Designing a minibinder against a DUF5071 domain-containing protein

The target is a DUF5071 domain-containing protein, possibly a single domain of it: MSQPEWFDWAQSERKVSDYLQEQDPLLFTAICQLLFDCNPMVIPLMTEPQGYAPEVGSILRILPQCQSEDDVREVLHNVFIQWFSAEFAGSPGQYGEAANKLWALWVSQQSE

The starting binder is: MEREERVLRFFSRLAEYVPPGTVVRLYFAYEDVDPDDEKAVEASVAFARKAFKGANPDLADAFLELLLNR

This is the structural model for those sequences.
């Protein structure tokens, strides 16, 4: 029956994230790893790369629409605002390193 | 009765203090963090305390209790 909206959203996000990880586990894992290594919020919240699975699920849904590294930076910042709030997500500049690495990874996947 | 209903009520109460994304993020920590992984537990609780901004210190303690007794 009726569940809290936050719970329904959590279930939906988990299902999407799981599906995207299943479709391309190497890409999914690589994005988790680059977020873990870059630590763009500078808060040691995640103790392993897979902790970013919800964020990577959100990123992968939007990433195909990106046409530049700067587009990727905006996507990353907005996804982190969604999950952690603007206060924790910080400024867009904090996502520059992660965006550079993610864009390079994404471009390499397109050329095979 | 149960544990599931009590858990959902706890996280629903958090929505009074933090945005929905943060509620879901804390719920995912509850589902995924190994209670024997002391670093992961400490990191999750530290994030919760910062997110609550001291509005209700009992909530961070209750969250820790849920993580440890999952």
């Amino acid at each position: 029956m009726s569940q809290p909206e936050w719970f329904d959203w959590a279930q939906s996000e988990r299902k999407v994230s799981d599906y995207l990880q299943e479709q391309d586990p190497l890409l999914f894992t690589a994005i988790c790893q680059l977020l873990f290594d870059c630590n763009p919020m500078v808060i040691p919240l995640m103790t392993e790369p897979q902790g970013y699975a919800p964020e990577v699920g959100s990123i992968l849904r939007i990433l195909p629409q990106c046409q530049s590294e700067d587009d990727v930076r905006e996507v990353l910042h907005n996804v982190f605002i969604q999950w952690f709030s603007a206060e924790f997500a910080g400024s867009p500049g904090q996502y520059g390193e992660a965006a550079n690495k993610l864009w390079a990874l994404w471009v390499s996947q397109q050329s095979e | 009765m149960e544990r599931e209903e009590r858990v959902l009520r706890f996280f629903s109460r958090l929505a009074e203090y933090v945005p929905p994304g943060t509620v879901v993020r804390l719920y995912f920590a509850y589902e995924d963090v190994d209670p024997d992984d002391e670093k992961a537990v400490e990191a999750s609780v530290a994030f919760a305390r910062k997110a609550f901004k001291g509005a209700n210190p009992d909530l961070a303690d209750a969250f820790l209790e849920l993580l440890l007794n999952r």

All structures and binding effects here are computed, not measured.

The first design carries F28T/K50L, and what happens to predicted binding is that it goes down. Binder Phe28 lies against target Ala10, Arg14, Pro54 and Trp83, whereas the small, polar threonine only grazes Arg14 and Pro54. Leucine at binder position 50 adds contact with target Ile43, apparently too little to compensate. The starting binder remains the incumbent, the best design so far.

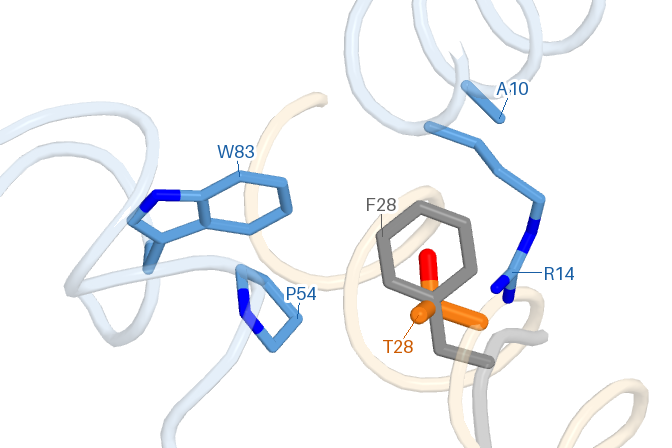
F28T, with the old side chain gray, the new one orange, and target Ala10, Arg14, Pro54 and Trp83 blue. The close-ups each come from a single predicted structure, whose polar contacts are dashed; the text follows the consensus of the predictions, so the two can differ.

If F11D/V24F is made, the binder is predicted to bind far worse. Binder Phe11 and Val24 both touch target Trp6, but the variant cannot be placed reliably. A charge beside that ring, crowding by the new phenylalanine, or both may be responsible.

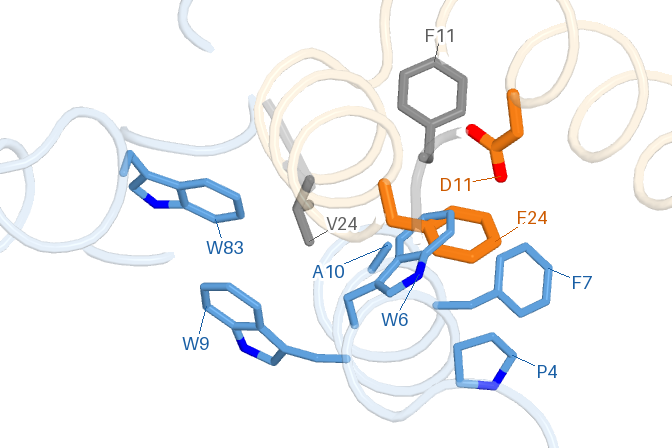
F11D/V24F overlaid on the incumbent's pose, near target Trp6, Trp9 and Trp83.

Per the model, binding after F47L/K53D moves sharply downward from the incumbent. Leucine retains binder Phe47's target partners, Leu45, Phe84 and Phe88. Binder Lys53, however, trades a salt bridge to target Glu87 for a like charge nearby, so repulsion plausibly contributes.

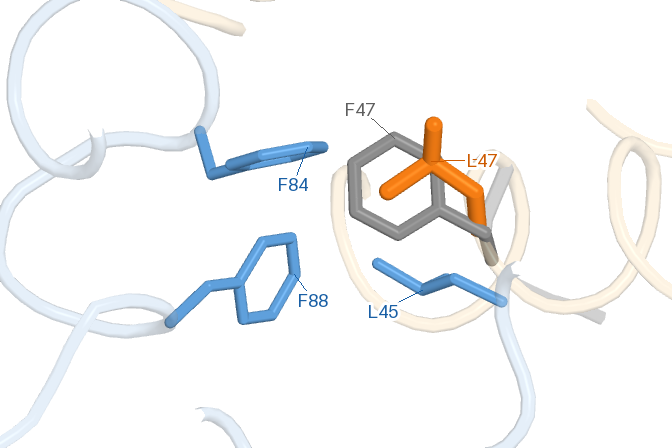
F47L among target Leu45, Phe84 and Phe88.

With D32E/F47Y, predicted binding goes down. Glutamate preserves the salt bridge to target Arg14, and tyrosine keeps the phenylalanine's neighbours. Binder Arg25 loses touch with target Trp83, but otherwise the contacts do little to explain the decline.

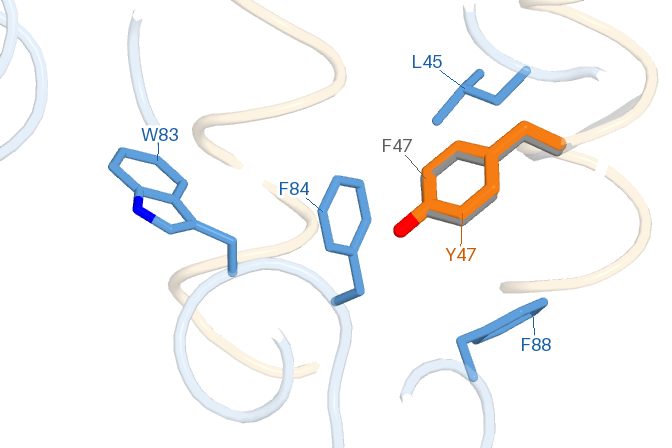
F47Y beside target Leu45, Trp83, Phe84 and Phe88.

Make V24K/R25L, and the binder is expected to bind far worse. No dependable pose emerges. In the incumbent, binder Arg25 forms a salt bridge with target Glu55 and a hydrogen bond to the backbone of target Gly51, neither possible for a leucine side chain. Lysine also brings charge into binder Val24's largely aromatic surroundings.

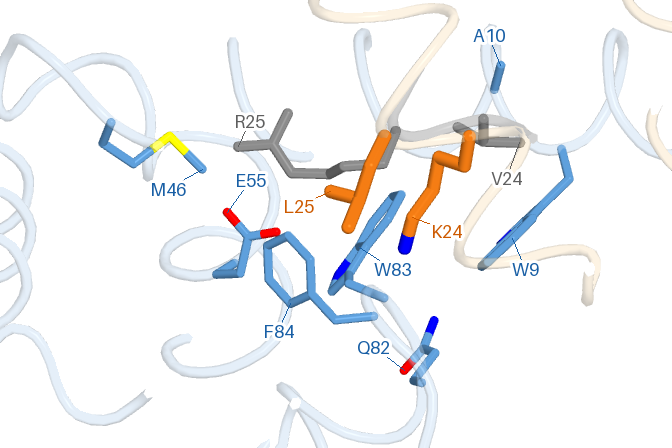
V24K/R25L overlaid on the incumbent's pose, near target Trp9, Glu55 and Trp83.

Modelled binding after F28L/A55K moves upward, and this design becomes the incumbent. Binder Leu28 keeps the ring's contacts with target Ala10, Pro54 and Trp83 and gains a backbone hydrogen bond with target Arg14. Binder Lys55 has no steady partner. Elsewhere, binder Pro19, Thr22 and Tyr27 gain contacts while Lys53 loses its salt bridge, suggesting that the binder settles a little differently.

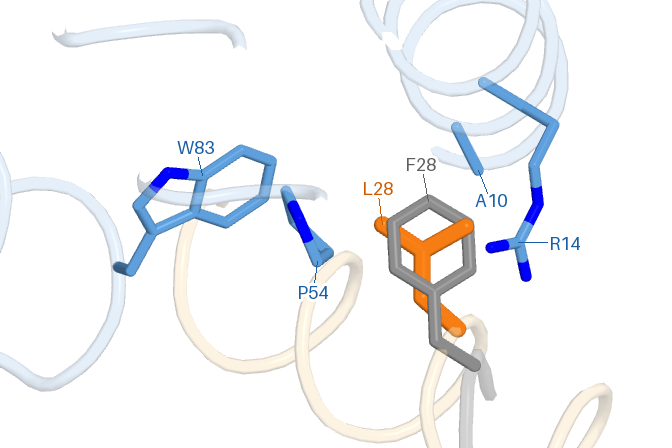
F28L facing target Ala10, Arg14, Pro54 and Trp83.

What E4Q/L28D does to predicted binding is send it far down. The variant has no trustworthy pose. Since binder Glu4 has no steady target contact to lose, the likelier cause is aspartate bringing a charge to the mostly nonpolar patch that binder Leu28 covers.

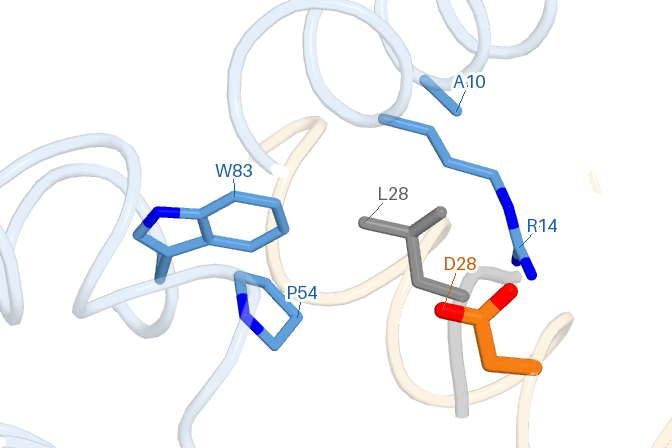
L28D with target Ala10, Arg14, Pro54 and Trp83.

If F11Y/D32L/A51Y is introduced, the model expects weaker binding. Binder Tyr11 still meets target Trp6, and binder Tyr51 adds a hydrogen bond to the backbone of target Phe84. Binder Leu32, though, gives up the salt bridge to target Arg14 for a glancing contact with target Met46, which may outweigh that gain.

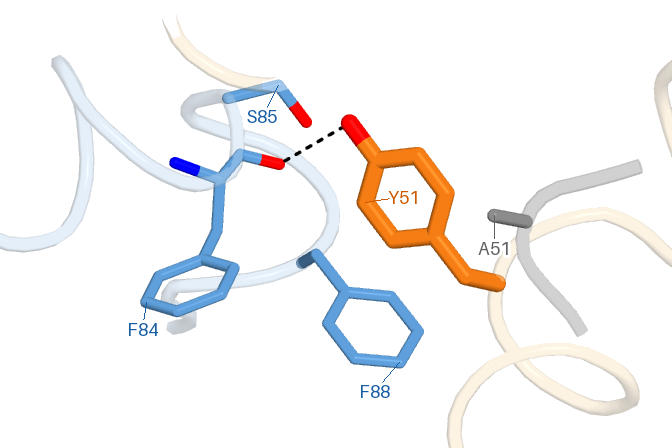
A51Y beside target Phe84, Ser85 and Phe88.

Relative to the incumbent, computed binding after L28T/E31T falls steeply. Binder Thr28 only brushes target Pro54, and binder Thr31 offers target Arg14 a hydrogen bond in place of a salt bridge. Binder Thr22 and Arg25 also lose contacts, so the whole second helix seems less well seated.

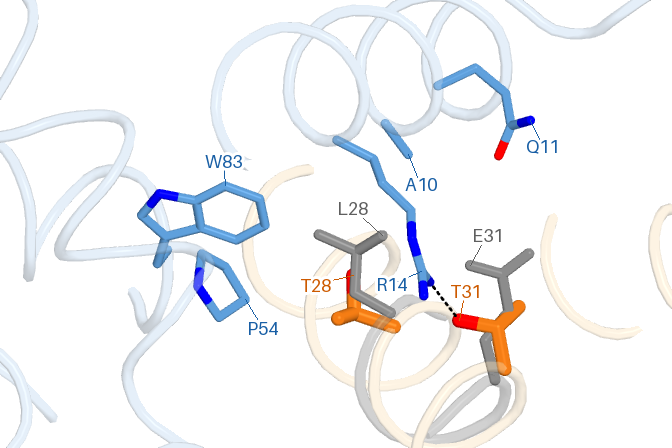
L28T/E31T near target Ala10, Arg14, Pro54 and Trp83.

With E4R/T22L/D58G, predicted binding goes up, and all three substitutions carry forward. Binder Leu22 hydrogen bonds through its backbone to that of target Trp83, the threonine's partner too, and adds nonpolar contact with target Phe84. Binder Arg4 skims target Phe7, while position 58 has no steady contact before or after. Leucine is a plausible contributor, though its effect is not isolated.

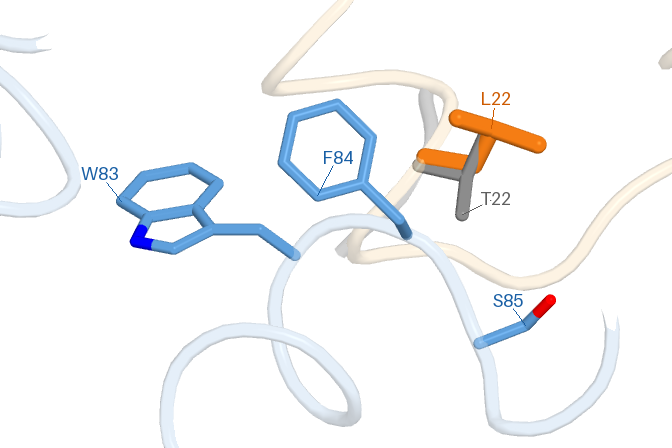
T22L beside target Trp83, Phe84 and Ser85.

If L28M/D32N is made, the binder is predicted to hold the target less well. Methionine covers much the same patch as leucine, exchanging target Ala10 for Glu13. The neutral asparagine hardly reaches target Arg14, so losing binder Asp32's salt bridge again accompanies a decline.

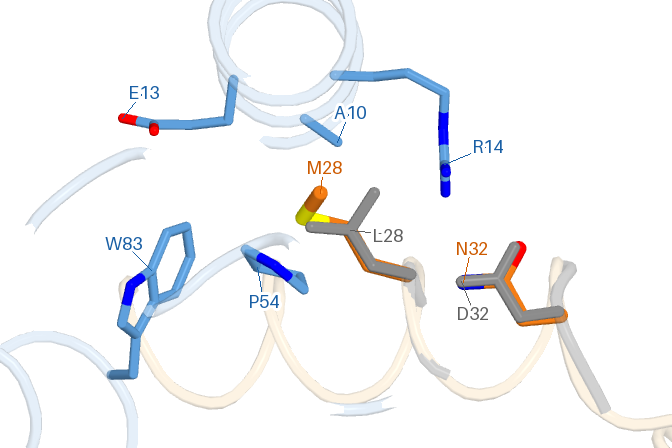
L28M/D32N near target Ala10, Glu13, Arg14 and Pro54.

Per the model, A15L/V24A moves binding upward, giving a new incumbent. Binder Leu15 reaches target Trp6, which the former alanine does not. Binder Ala24 keeps target Trp9 and Ala10 but relinquishes Trp6 and Trp83, so the substitutions may complement each other. Binder Lys55 now forms a salt bridge with target Glu87, although binder Leu28 loses its backbone hydrogen bond.

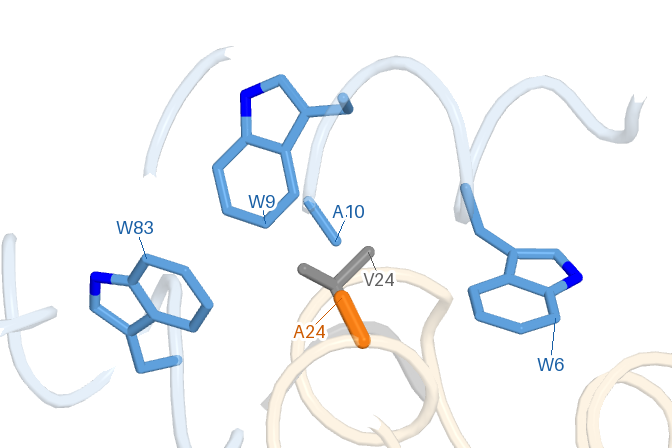
V24A among target Trp6, Trp9, Ala10 and Trp83.

What happens with L22V/S44L is that predicted binding stays about level, and the incumbent stands. Binder Val22 keeps target Phe84 and trades Phe88 for Ser85, while either residue at binder position 44 merely grazes target Leu45. The salt bridge to target Glu87 passes from binder Lys55 to Lys53, perhaps an even exchange.

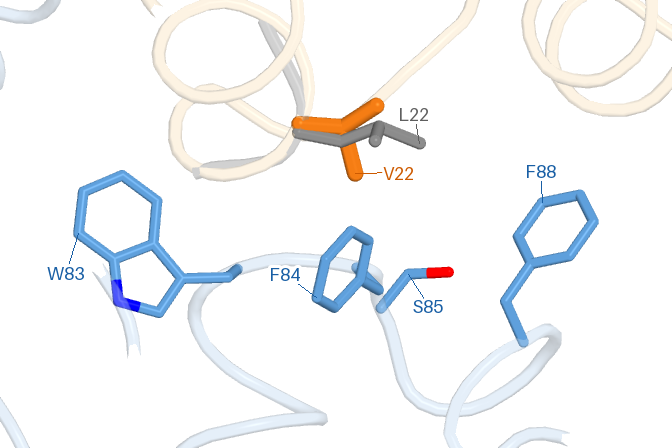
L22V near target Phe84, Ser85 and Phe88.

Given L8I/L22T, the binder is expected to bind worse. Binder Ile8 keeps target Phe7 but shifts from Trp6 to Pro4. Binder Thr22 hydrogen bonds to the target backbone at Trp83 and Ser85 but leaves Phe88, and the salt bridge to target Glu87 disappears. The new hydrogen bonds apparently do not repay these losses.

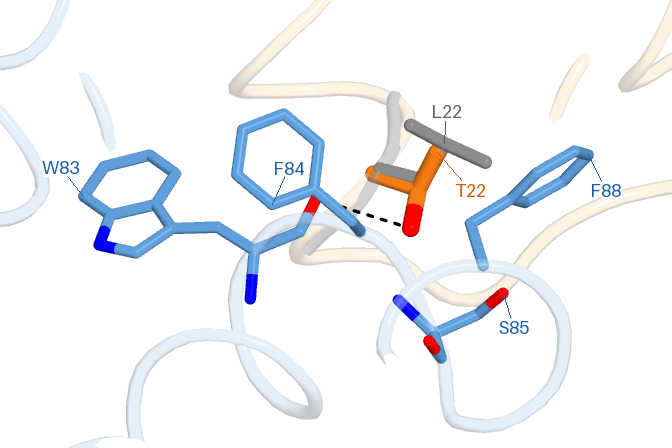
L22T with target Trp83, Phe84, Ser85 and Phe88.

Computed binding after R4W/L22A/R25I drops far below the incumbent's. The variant cannot be positioned with confidence. Isoleucine cannot reproduce binder Arg25's polar bonds, and alanine offers target Phe84 and Phe88 less surface than leucine. Binder Arg4, which hydrogen bonds to target Gln3, is replaced too, so the blame cannot be apportioned.

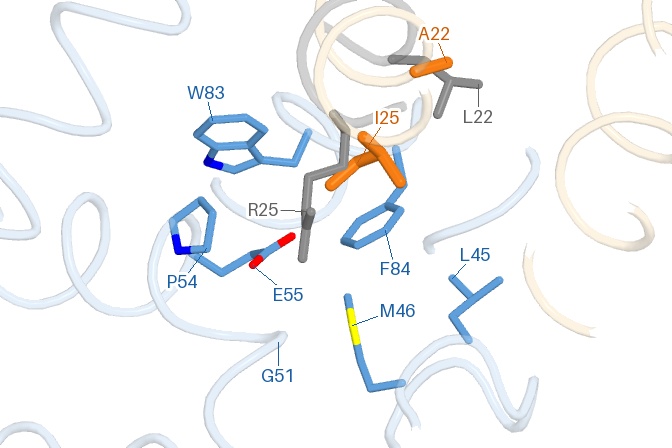
L22A/R25I near target Gly51, Glu55, Trp83 and Phe84.

With R4H/G21T/E31Q, predicted binding goes down. Binder Thr21 gains a hydrogen bond to the backbone of target Gln82, which glycine only skims. However, binder His4 lacks the bond to target Gln3, binder Gln31 reduces the salt bridge with target Arg14 to a hydrogen bond, and binder Lys55 loses target Glu87. Weaker charge pairing is a reasonable explanation.

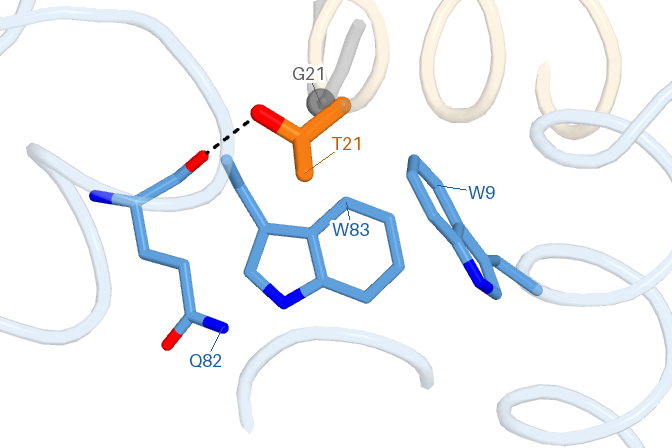
G21T beside target Trp9, Gln82 and Trp83.

If K39E/R70K is made, the binder is predicted to bind about equally well, and the incumbent stays. Binder Glu39 rests more fully on target Thr47 than lysine does, while binder Lys50 loses target Ile43. Neither residue at binder position 70 steadily engages the target.

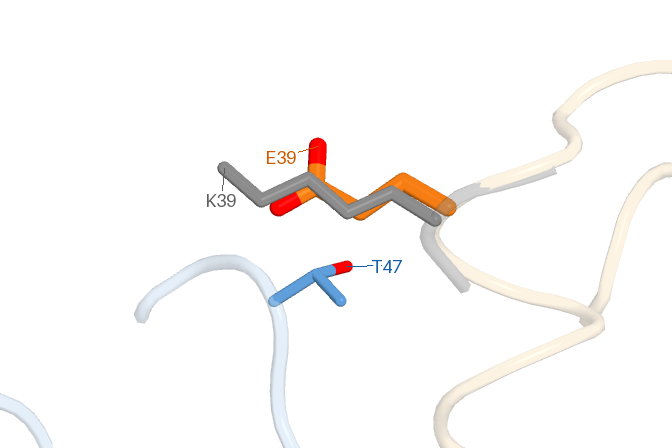
K39E next to target Thr47.

Per the model, binding after L8I/S12N moves neither clearly up nor down, so neither substitution is kept. Binder Ile8 again exchanges target Trp6 for Pro4. Binder Asn12 preserves serine's hydrogen bond to target Trp6 and also touches Pro4, which may offset small losses elsewhere.

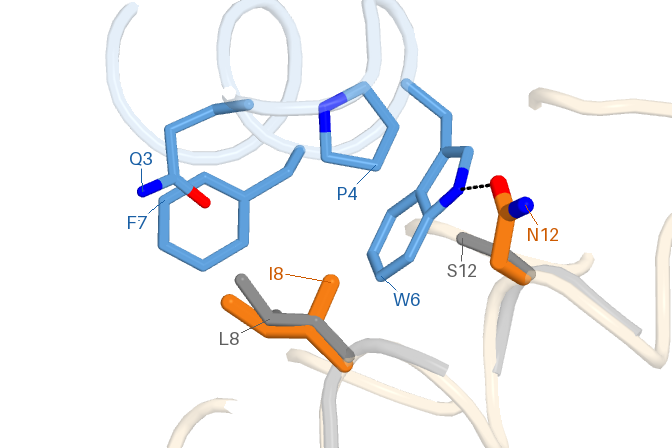
L8I/S12N near target Gln3, Pro4, Trp6 and Phe7.

The best design overall is therefore E4R/A15L/T22L/V24A/F28L/A55K/D58G, predicted to bind far better than the start, with a confidently modelled interface. Its sequence is: MERRERVLRFFSRLLEYVPPGLVARLYLAYEDVDPDDEKAVEASVAFARKAFKGKNPGLADAFLELLLNR

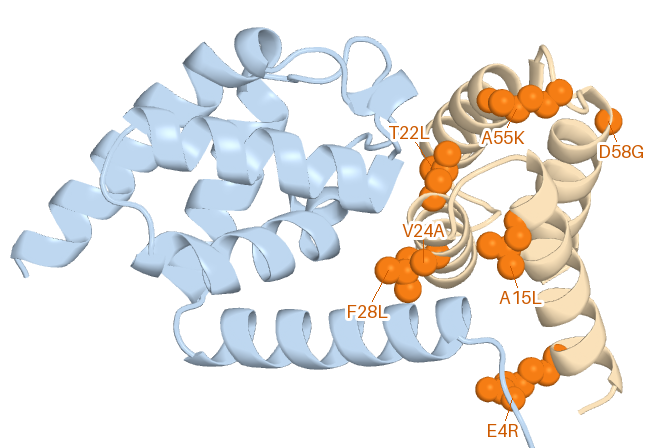
The final complex, with the target pale blue, the binder pale orange and side chains that differ from the start as orange spheres.

The predictions favor a binder that covers the target's aromatic residues with nonpolar side chains, although every lesson here is inferred from substitutions made in groups. Binder Leu8, Phe11, Leu15, Val23 and Tyr27 surround target Trp6, with serine or asparagine at position 12 supplying a hydrogen bond. Binder Leu22 and Phe47 cover target Phe84 and Phe88. On the binder's second helix, position 24 does best small and nonpolar, and position 28 with leucine.

The predictions also favor complementary charges: binder Arg25 against target Glu55, binder Glu31 and Asp32 against target Arg14, and a binder lysine within reach of target Glu87. In the binder, they argue against replacing Arg25 with an aliphatic residue, neutralizing position 31 or 32, putting aspartate at 11, 28 or 53, using threonine at 28, or placing phenylalanine or lysine at 24.